The target was a phosphohistidine phosphatase from Verrucomicrobiota, and the binder a 123-residue nanobody.

Target sequence: MTRRLIVMRHAESSWDSSMGSDHERTLNERGRKDAPRVGAALVQKGWIPELVLSSDAQRTSETFAGLSESFPGKVEARFLSSFYLAGPRAAEEEVVHLEGTVSCVLLLGHNPGWESLVEALSGEKVVMKPATAALLTLELDDWQGAMQAGKWKLEDVICPRET

Starting nanobody: DVQLVESGGGLVQPGGSLRLSCAASGFTFGIYEMSWFRQAPGKEREFIGAISPKGDITYYADSEKGRFTISRDNSKNTLYLQMNSLRPEDTAVYYCAALNLRTDGDDATDRYWGQGTLVTVSS

Modelled complex:
Amino acid sequence: MTRRLIVMRHAESSWDSSMGSDHERTLNERGRKDAPRVGAALVQKGWIPELVLSSDAQRTSETFAGLSESFPGKVEARFLSSFYLAGPRAAEEEVVHLEGTVSCVLLLGHNPGWESLVEALSGEKVVMKPATAALLTLELDDWQGAMQAGKWKLEDVICPRET
Amino acid sequence: DVQLVESGGGLVQPGGSLRLSCAASGFTFGIYEMSWFRQAPGKEREFIGAISPKGDITYYADSEKGRFTISRDNSKNTLYLQMNSLRPEDTAVYYCAALNLRTDGDDATDRYWGQGTLVTVSS
Repeated sequence: MTRRLIVMRHAESSWDSSMGSDHERTLNERGRKDAPRVGAALVQKGWIPELVLSSDAQRTSETFAGLSESFPGKVEARFLSSFYLAGPRAAEEEVVHLEGTVSCVLLLGHNPGWESLVEALSGEKVVMKPATAALLTLELDDWQGAMQAGKWKLEDVICPRET
Repeated sequence: DVQLVESGGGLVQPGGSLRLSCAASGFTFGIYEMSWFRQAPGKEREFIGAISPKGDITYYADSEKGRFTISRDNSKNTLYLQMNSLRPEDTAVYYCAALNLRTDGDDATDRYWGQGTLVTVSS
């Protein structure tokens, strides 16, 4: 069965927030425009996720909200403290438990861990600017076997900052 | 030069408590978000929690489930981690970190790091 992973870094965040917490830092204007644009690109390419696994930071939550503006229906999201500023191991611990009925999942997180995740899965180094999404495929029957280093094919990279 | 020096680690029995300290120098402590991470043997470094510059906002990873409390004393340039109900799986090197907001990154790559203090939870 073809399994699809979308590995996405959150959209651009505000630097002038008076909130005082990195976890609560919000998207800036650029980020709020870029997130729906990536969502639209995913729809156009036929890569609508069935499930989003996201860090629970405000900037990842707002990125998901932007993506959702472009999706034709509701998409389930789970907001995980384990993804906040995390790396490939945190992603592995969630992905290996996915049900066999799930074929396309979006992982929404932070650098440098998410760049490391794309490299671990595909063997490709991708610079992931804010709102960048890497689109990966693997022929895989059971998600328990998902973490096969270098076996995921990098099909595309969506980068709204390159327009 | 920026220095972060953790202390207070050691051997403790399961169910016990420890208070870690992080002494900061070489920067204006009170304008930085501070955080704690740990790295257990054979694992990636994992985020524990963070505290805002003023100390009025805290955030914790779900894994500690309310057993840990982060605090800071800006008059002493010191960050604290109170750990209660310790378990063998809490055995790790504990690191403090200061978020450097002077870069174009908005993620964990832009932190100053301490050298770490070892906590061993063993009967």

The site centred on a pocket lined by target R9, H10, R59 and H110. It was flanked by a mixed aromatic and charged stretch from W15 to R25 and by a nonpolar patch of Y84, L85 and P112. Numbering is sequential along each chain. All structures and outcomes were computed, with each swap judged from a predicted interface and nothing measured.

## Variant 1: S52R

In CDR2, S52R replaced a serine that only grazed target G20. With this swap, the modelled complex seemed far more loosely bound than the start. No reliable pose emerged, possibly because arginine was too bulky to sit beside that target loop.

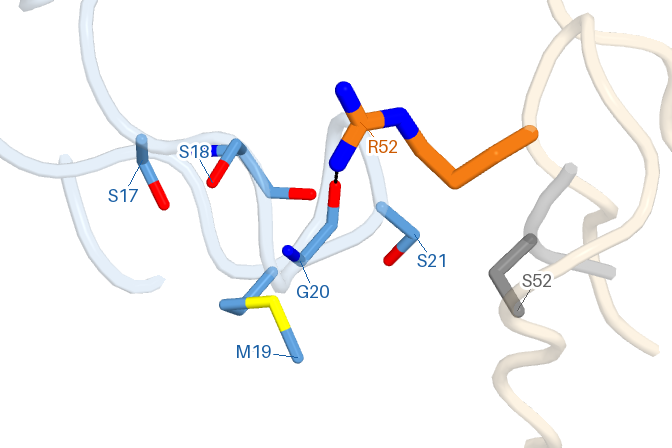
S52R near target S17 to S21, with the old side chain gray, the new one orange and target residues blue. The close-ups each come from a single predicted structure, whose polar contacts are dashed; the text counts only contacts that most of the models share.

## Variant 2: S52Y/Y59N

S52Y/Y59N changed the same serine and a CDR2 tyrosine that lay against target H23, D56 and Y84 and hydrogen-bonded to D56. Predicted engagement of the target waned sharply. The binder could not be placed with confidence, and either crowding at 52 or loss of the ring at 59 could have been responsible.

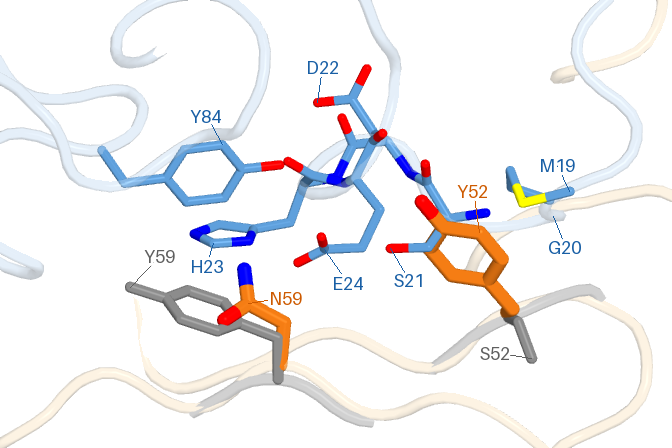
S52Y/Y59N laid onto the earlier design's pose, with target M19 to E24 and Y84.

## Variant 3: A108L

A108L enlarged a CDR3 alanine that scarcely reached target L85 and N111. The predicted binding improved, and this variant became the current lead. L108 packed against target L85 and P112. Covering this nonpolar patch probably outweighed the contacts lost between binder D106 and target S13, and between binder T109 and target P112.

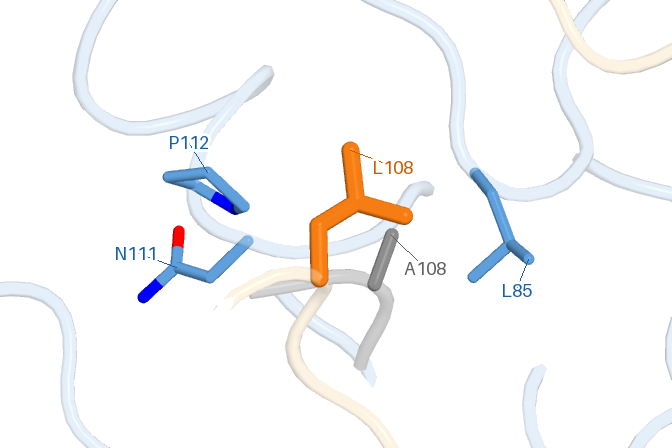
A108L with target L85, N111 and P112.

## Variant 4: E33H

E33H replaced a CDR1 glutamate that touched target S21 and D22 and, despite their shared charge, hydrogen-bonded to the D22 backbone. The swap made predicted binding much weaker. The pose was uncertain, but histidine may have been unable to reproduce the carboxylate's hydrogen bond.

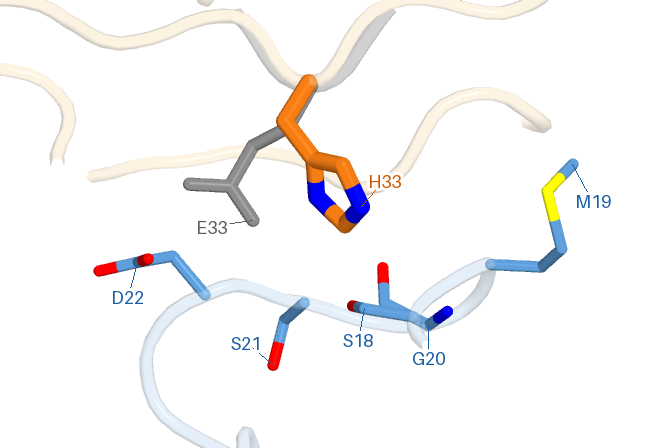
E33H laid onto the earlier design's pose, with target S18 to D22.

## Variant 5: Y59D

Y59D removed the tyrosine that hydrogen-bonded to target H23 and D56 and rested on Y84. In the prediction, the binder bearing it fell far short of the current lead. No dependable pose was found. Aspartate presumably gave up the ring's packing while bringing negative charge near target D56.

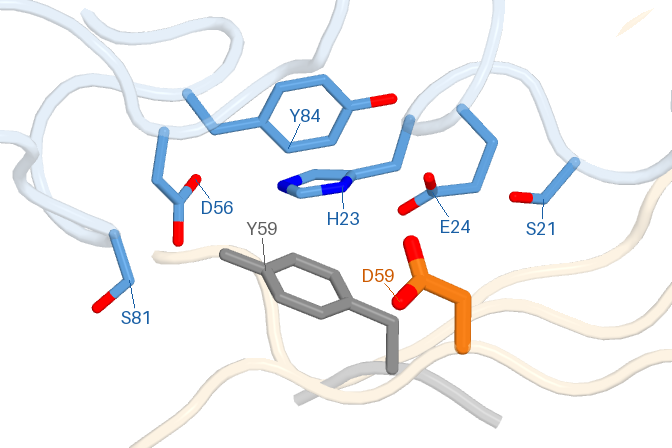
Y59D with target residues including H23, D56 and Y84.

## Variant 6: P53G/Y59M

P53G/Y59M altered that tyrosine along with a CDR2 proline that brushed target G20. Carrying both swaps, the binder was expected to bind far worse than the current lead. Its placement was unresolved. Methionine lacks tyrosine's ring and hydroxyl, and glycine may have loosened the loop, but the two effects could not be separated.

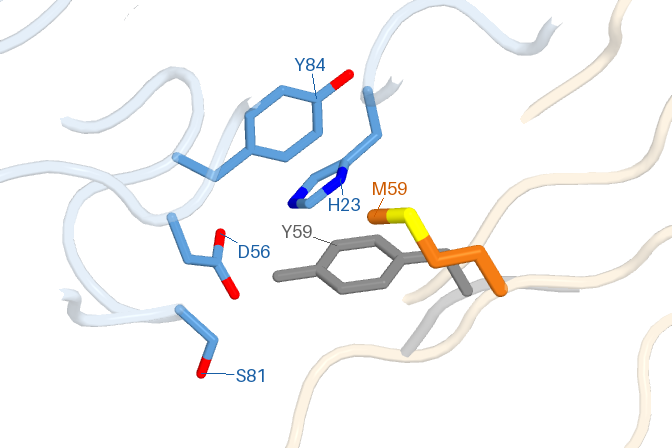
Y59M with target H23, D56, S81 and Y84.

## Variant 7: R111V

R111V replaced a CDR3 arginine that formed a salt bridge with target D22. With valine, the modelled complex seemed about as tightly bound, and the current lead was retained. V111 made no consistent contact, and binder L99 also lost its hold on D22, suggesting that the salt bridge contributed little overall.

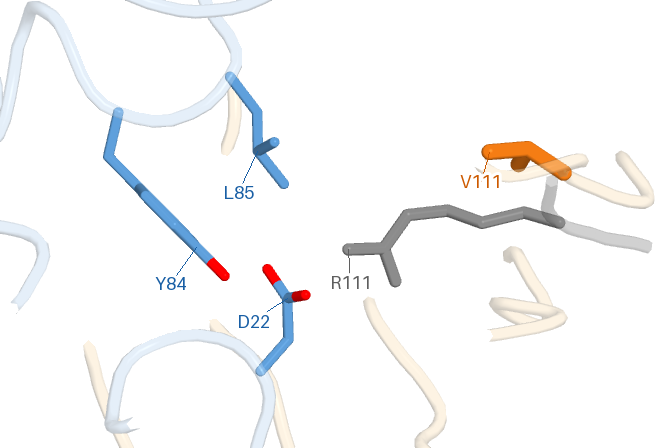
R111V with target D22, Y84 and L85.

## Variant 8: G105S

G105S added a side chain to a CDR3 glycine in faint contact with target D22, R25 and R59. Computed engagement intensified, and the swap joined A108L in the current lead. The S105 backbone hydrogen-bonded to target R25, and binder D106 regained a hydrogen bond to target S13. Serine, being less flexible than glycine, may have steadied the loop.

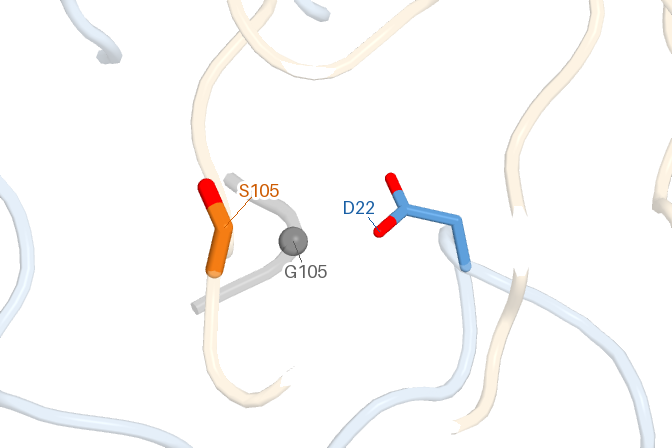
G105S with target D22.

## Variant 9: E33D

E33D shortened the glutamate that hydrogen-bonded to the backbone of target D22. The predicted binding weakened greatly relative to the current lead. Yet D33 kept that bond and packed against D22, while binder Y59 gained packing with target D56 and binder D62 lost it with target S81. These contacts did not explain so large a drop.

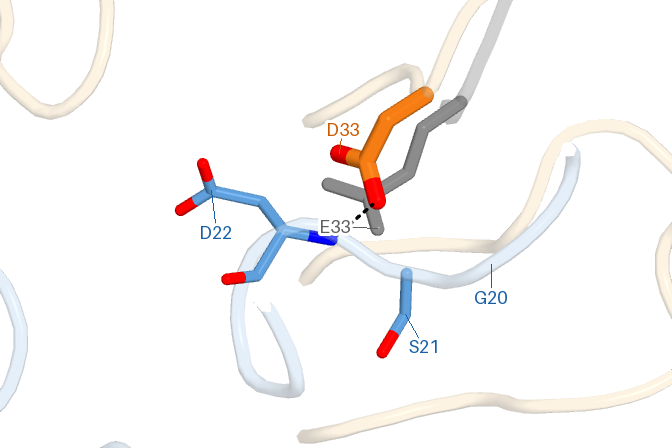
E33D with target G20, S21 and D22.

## Variant 10: T103W/S105Y

T103W/S105Y put aromatic rings at two CDR3 positions whose backbones hydrogen-bonded to target R25. The pair made modelled binding weaker. Y105 hydrogen-bonded to R25 and lay against it, but W103 lost its bond and merely skimmed target W15. Binder L101 also parted from W15, and binder D106 lost its bond to target S13, so the added bulk may have unsettled the loop.

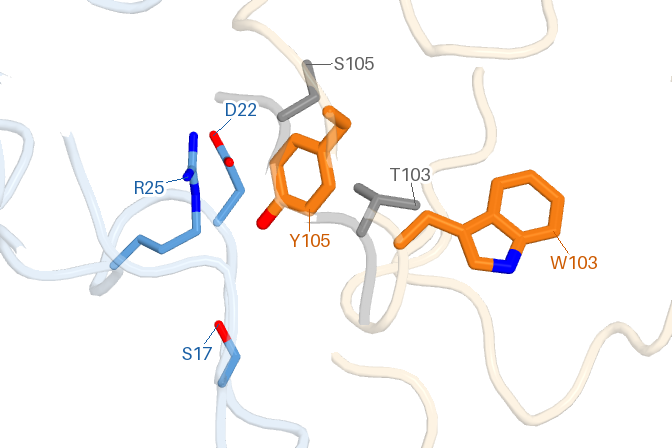
T103W/S105Y with target S17, D22 and R25.

## Variant 11: S52T/P53K

S52T/P53K changed both CDR2 residues that lightly touched target G20. The binder bearing them was predicted to underperform the current lead by a wide margin. T52 packed against target S21, whereas K53 found no stable partner. Despite some new contacts nearby, binder Y59 lost its hydrogen bond to target D56, and binder L101 left target S21 and D22. Either swap could have disturbed the surrounding fit.

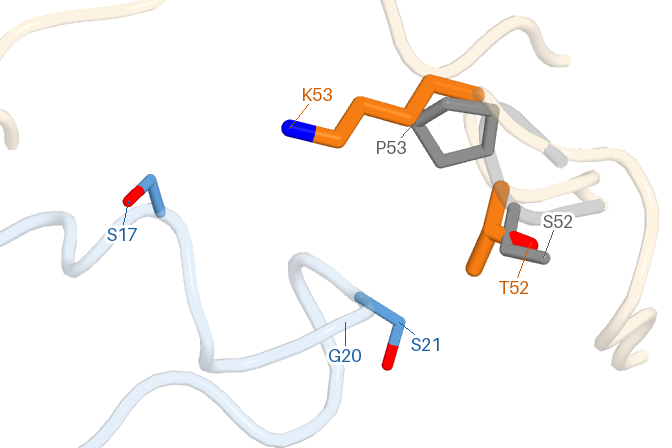
S52T/P53K with target S17, G20 and S21.

## Variant 12: I57R/R111Y

I57R/R111Y replaced a CDR2 isoleucine that grazed target M19 and the arginine paired with target D22. Carrying these swaps, the binder was predicted to bind better, and it became the current lead. R57 formed a salt bridge with target E24, and Y111 packed against target L85. Target R25 gained a backbone hydrogen bond from binder L101 and lost the one from S105. The charge pair, the nonpolar contact or both may have helped, as neither swap was tested alone.

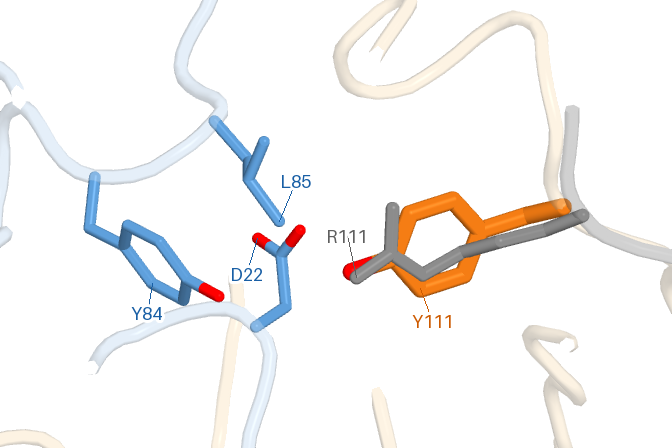
R111Y with target D22, Y84 and L85.

## Variant 13: L101S/L108T

L101S/L108T made two CDR3 leucines smaller and polar. L101 had contacted target W15, S21, D22 and R25, and L108 had contacted target L85, N111 and P112. With both swaps, the predicted complex seemed much more loosely bound. S101 only brushed W15, T108 kept just L85, and binder T103, S105 and D107 also lost contacts. Reduced nonpolar packing probably left the loop less well supported.

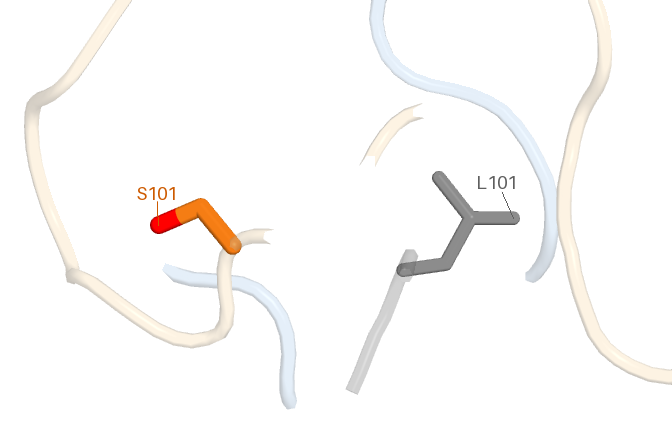
L101S, with the old binder laid onto the new pose and no target residue close enough to be drawn.

## Variant 14: T103S/T109G

T103S/T109G trimmed two CDR3 threonines, the first bonded through its backbone to target R25 and the second without a lasting contact. Predicted engagement waned. S103 lost the bond, binder S105 no longer rested on R25, and G109 hardly reached target P112. One or both branched side chains may have helped hold the loop's shape.

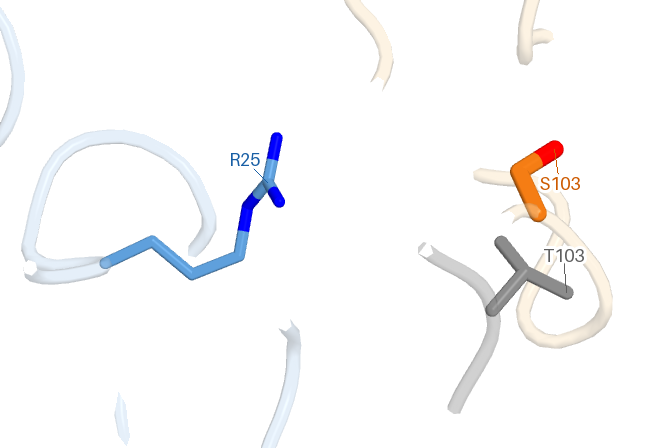
T103S with target R25.

## Variant 15: L108A

L108A restored alanine where leucine had covered target L85 and P112 and shared a backbone hydrogen bond with target N111. The computed binding weakened sharply relative to the current lead. A108 kept only a marginal contact with L85, the pose shifted, and binder L101 lost its contacts with target S21, D22 and R25. As in variant 3, leucine appeared to anchor CDR3 on the nonpolar patch.

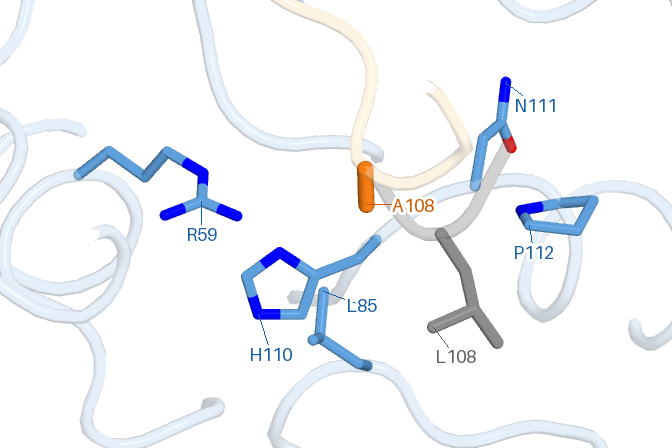
L108A with target R59, L85, H110, N111 and P112.

## The top-ranked design

The best design was variant 12, which carried I57R/G105S/A108L/R111Y and was predicted to bind far better than the start.

Final nanobody: DVQLVESGGGLVQPGGSLRLSCAASGFTFGIYEMSWFRQAPGKEREFIGAISPKGDRTYYADSEKGRFTISRDNSKNTLYLQMNSLRPEDTAVYYCAALNLRTDSDDLTDYYWGQGTLVTVSS

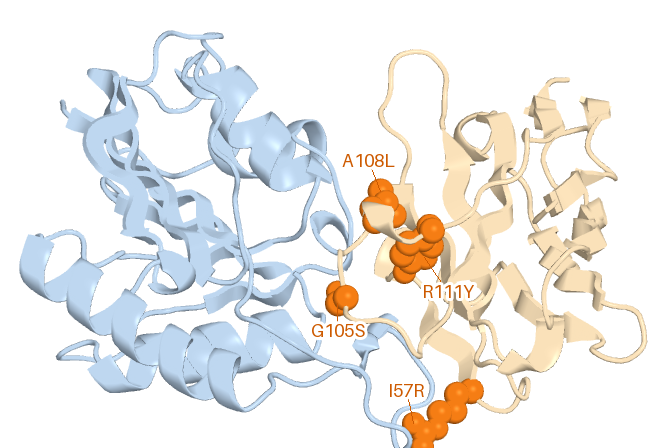
The whole final complex, with the target pale blue, the binder pale orange and side chains that differ from the start as orange spheres.

## What the predictions favored

The predictions favored a CDR3 with nonpolar support on both sides of the pocket, most clearly leucine at 108 against target L85 and P112, and probably leucine at 101 against target W15. Serine was preferred to glycine at 105. Within the pocket, binder D106 paired with target R9, and binder D107 with R9 and R59. These aspartates were never varied, nor were the contacting framework residues E44, F47 and D62.

Elsewhere on the binder, the predictions favored glutamate at 33 for the target D22 backbone and tyrosine at 59 for target H23, D56 and Y84. Arginine at 57, facing target E24, and tyrosine at 111, facing target L85, were favored as a pair.

The single swaps to avoid were histidine or aspartate at 33, arginine at 52, aspartate at 59 and alanine at 108. Replacing binder P53, L101 or T103 also accompanied weaker predicted binding, although only in paired swaps.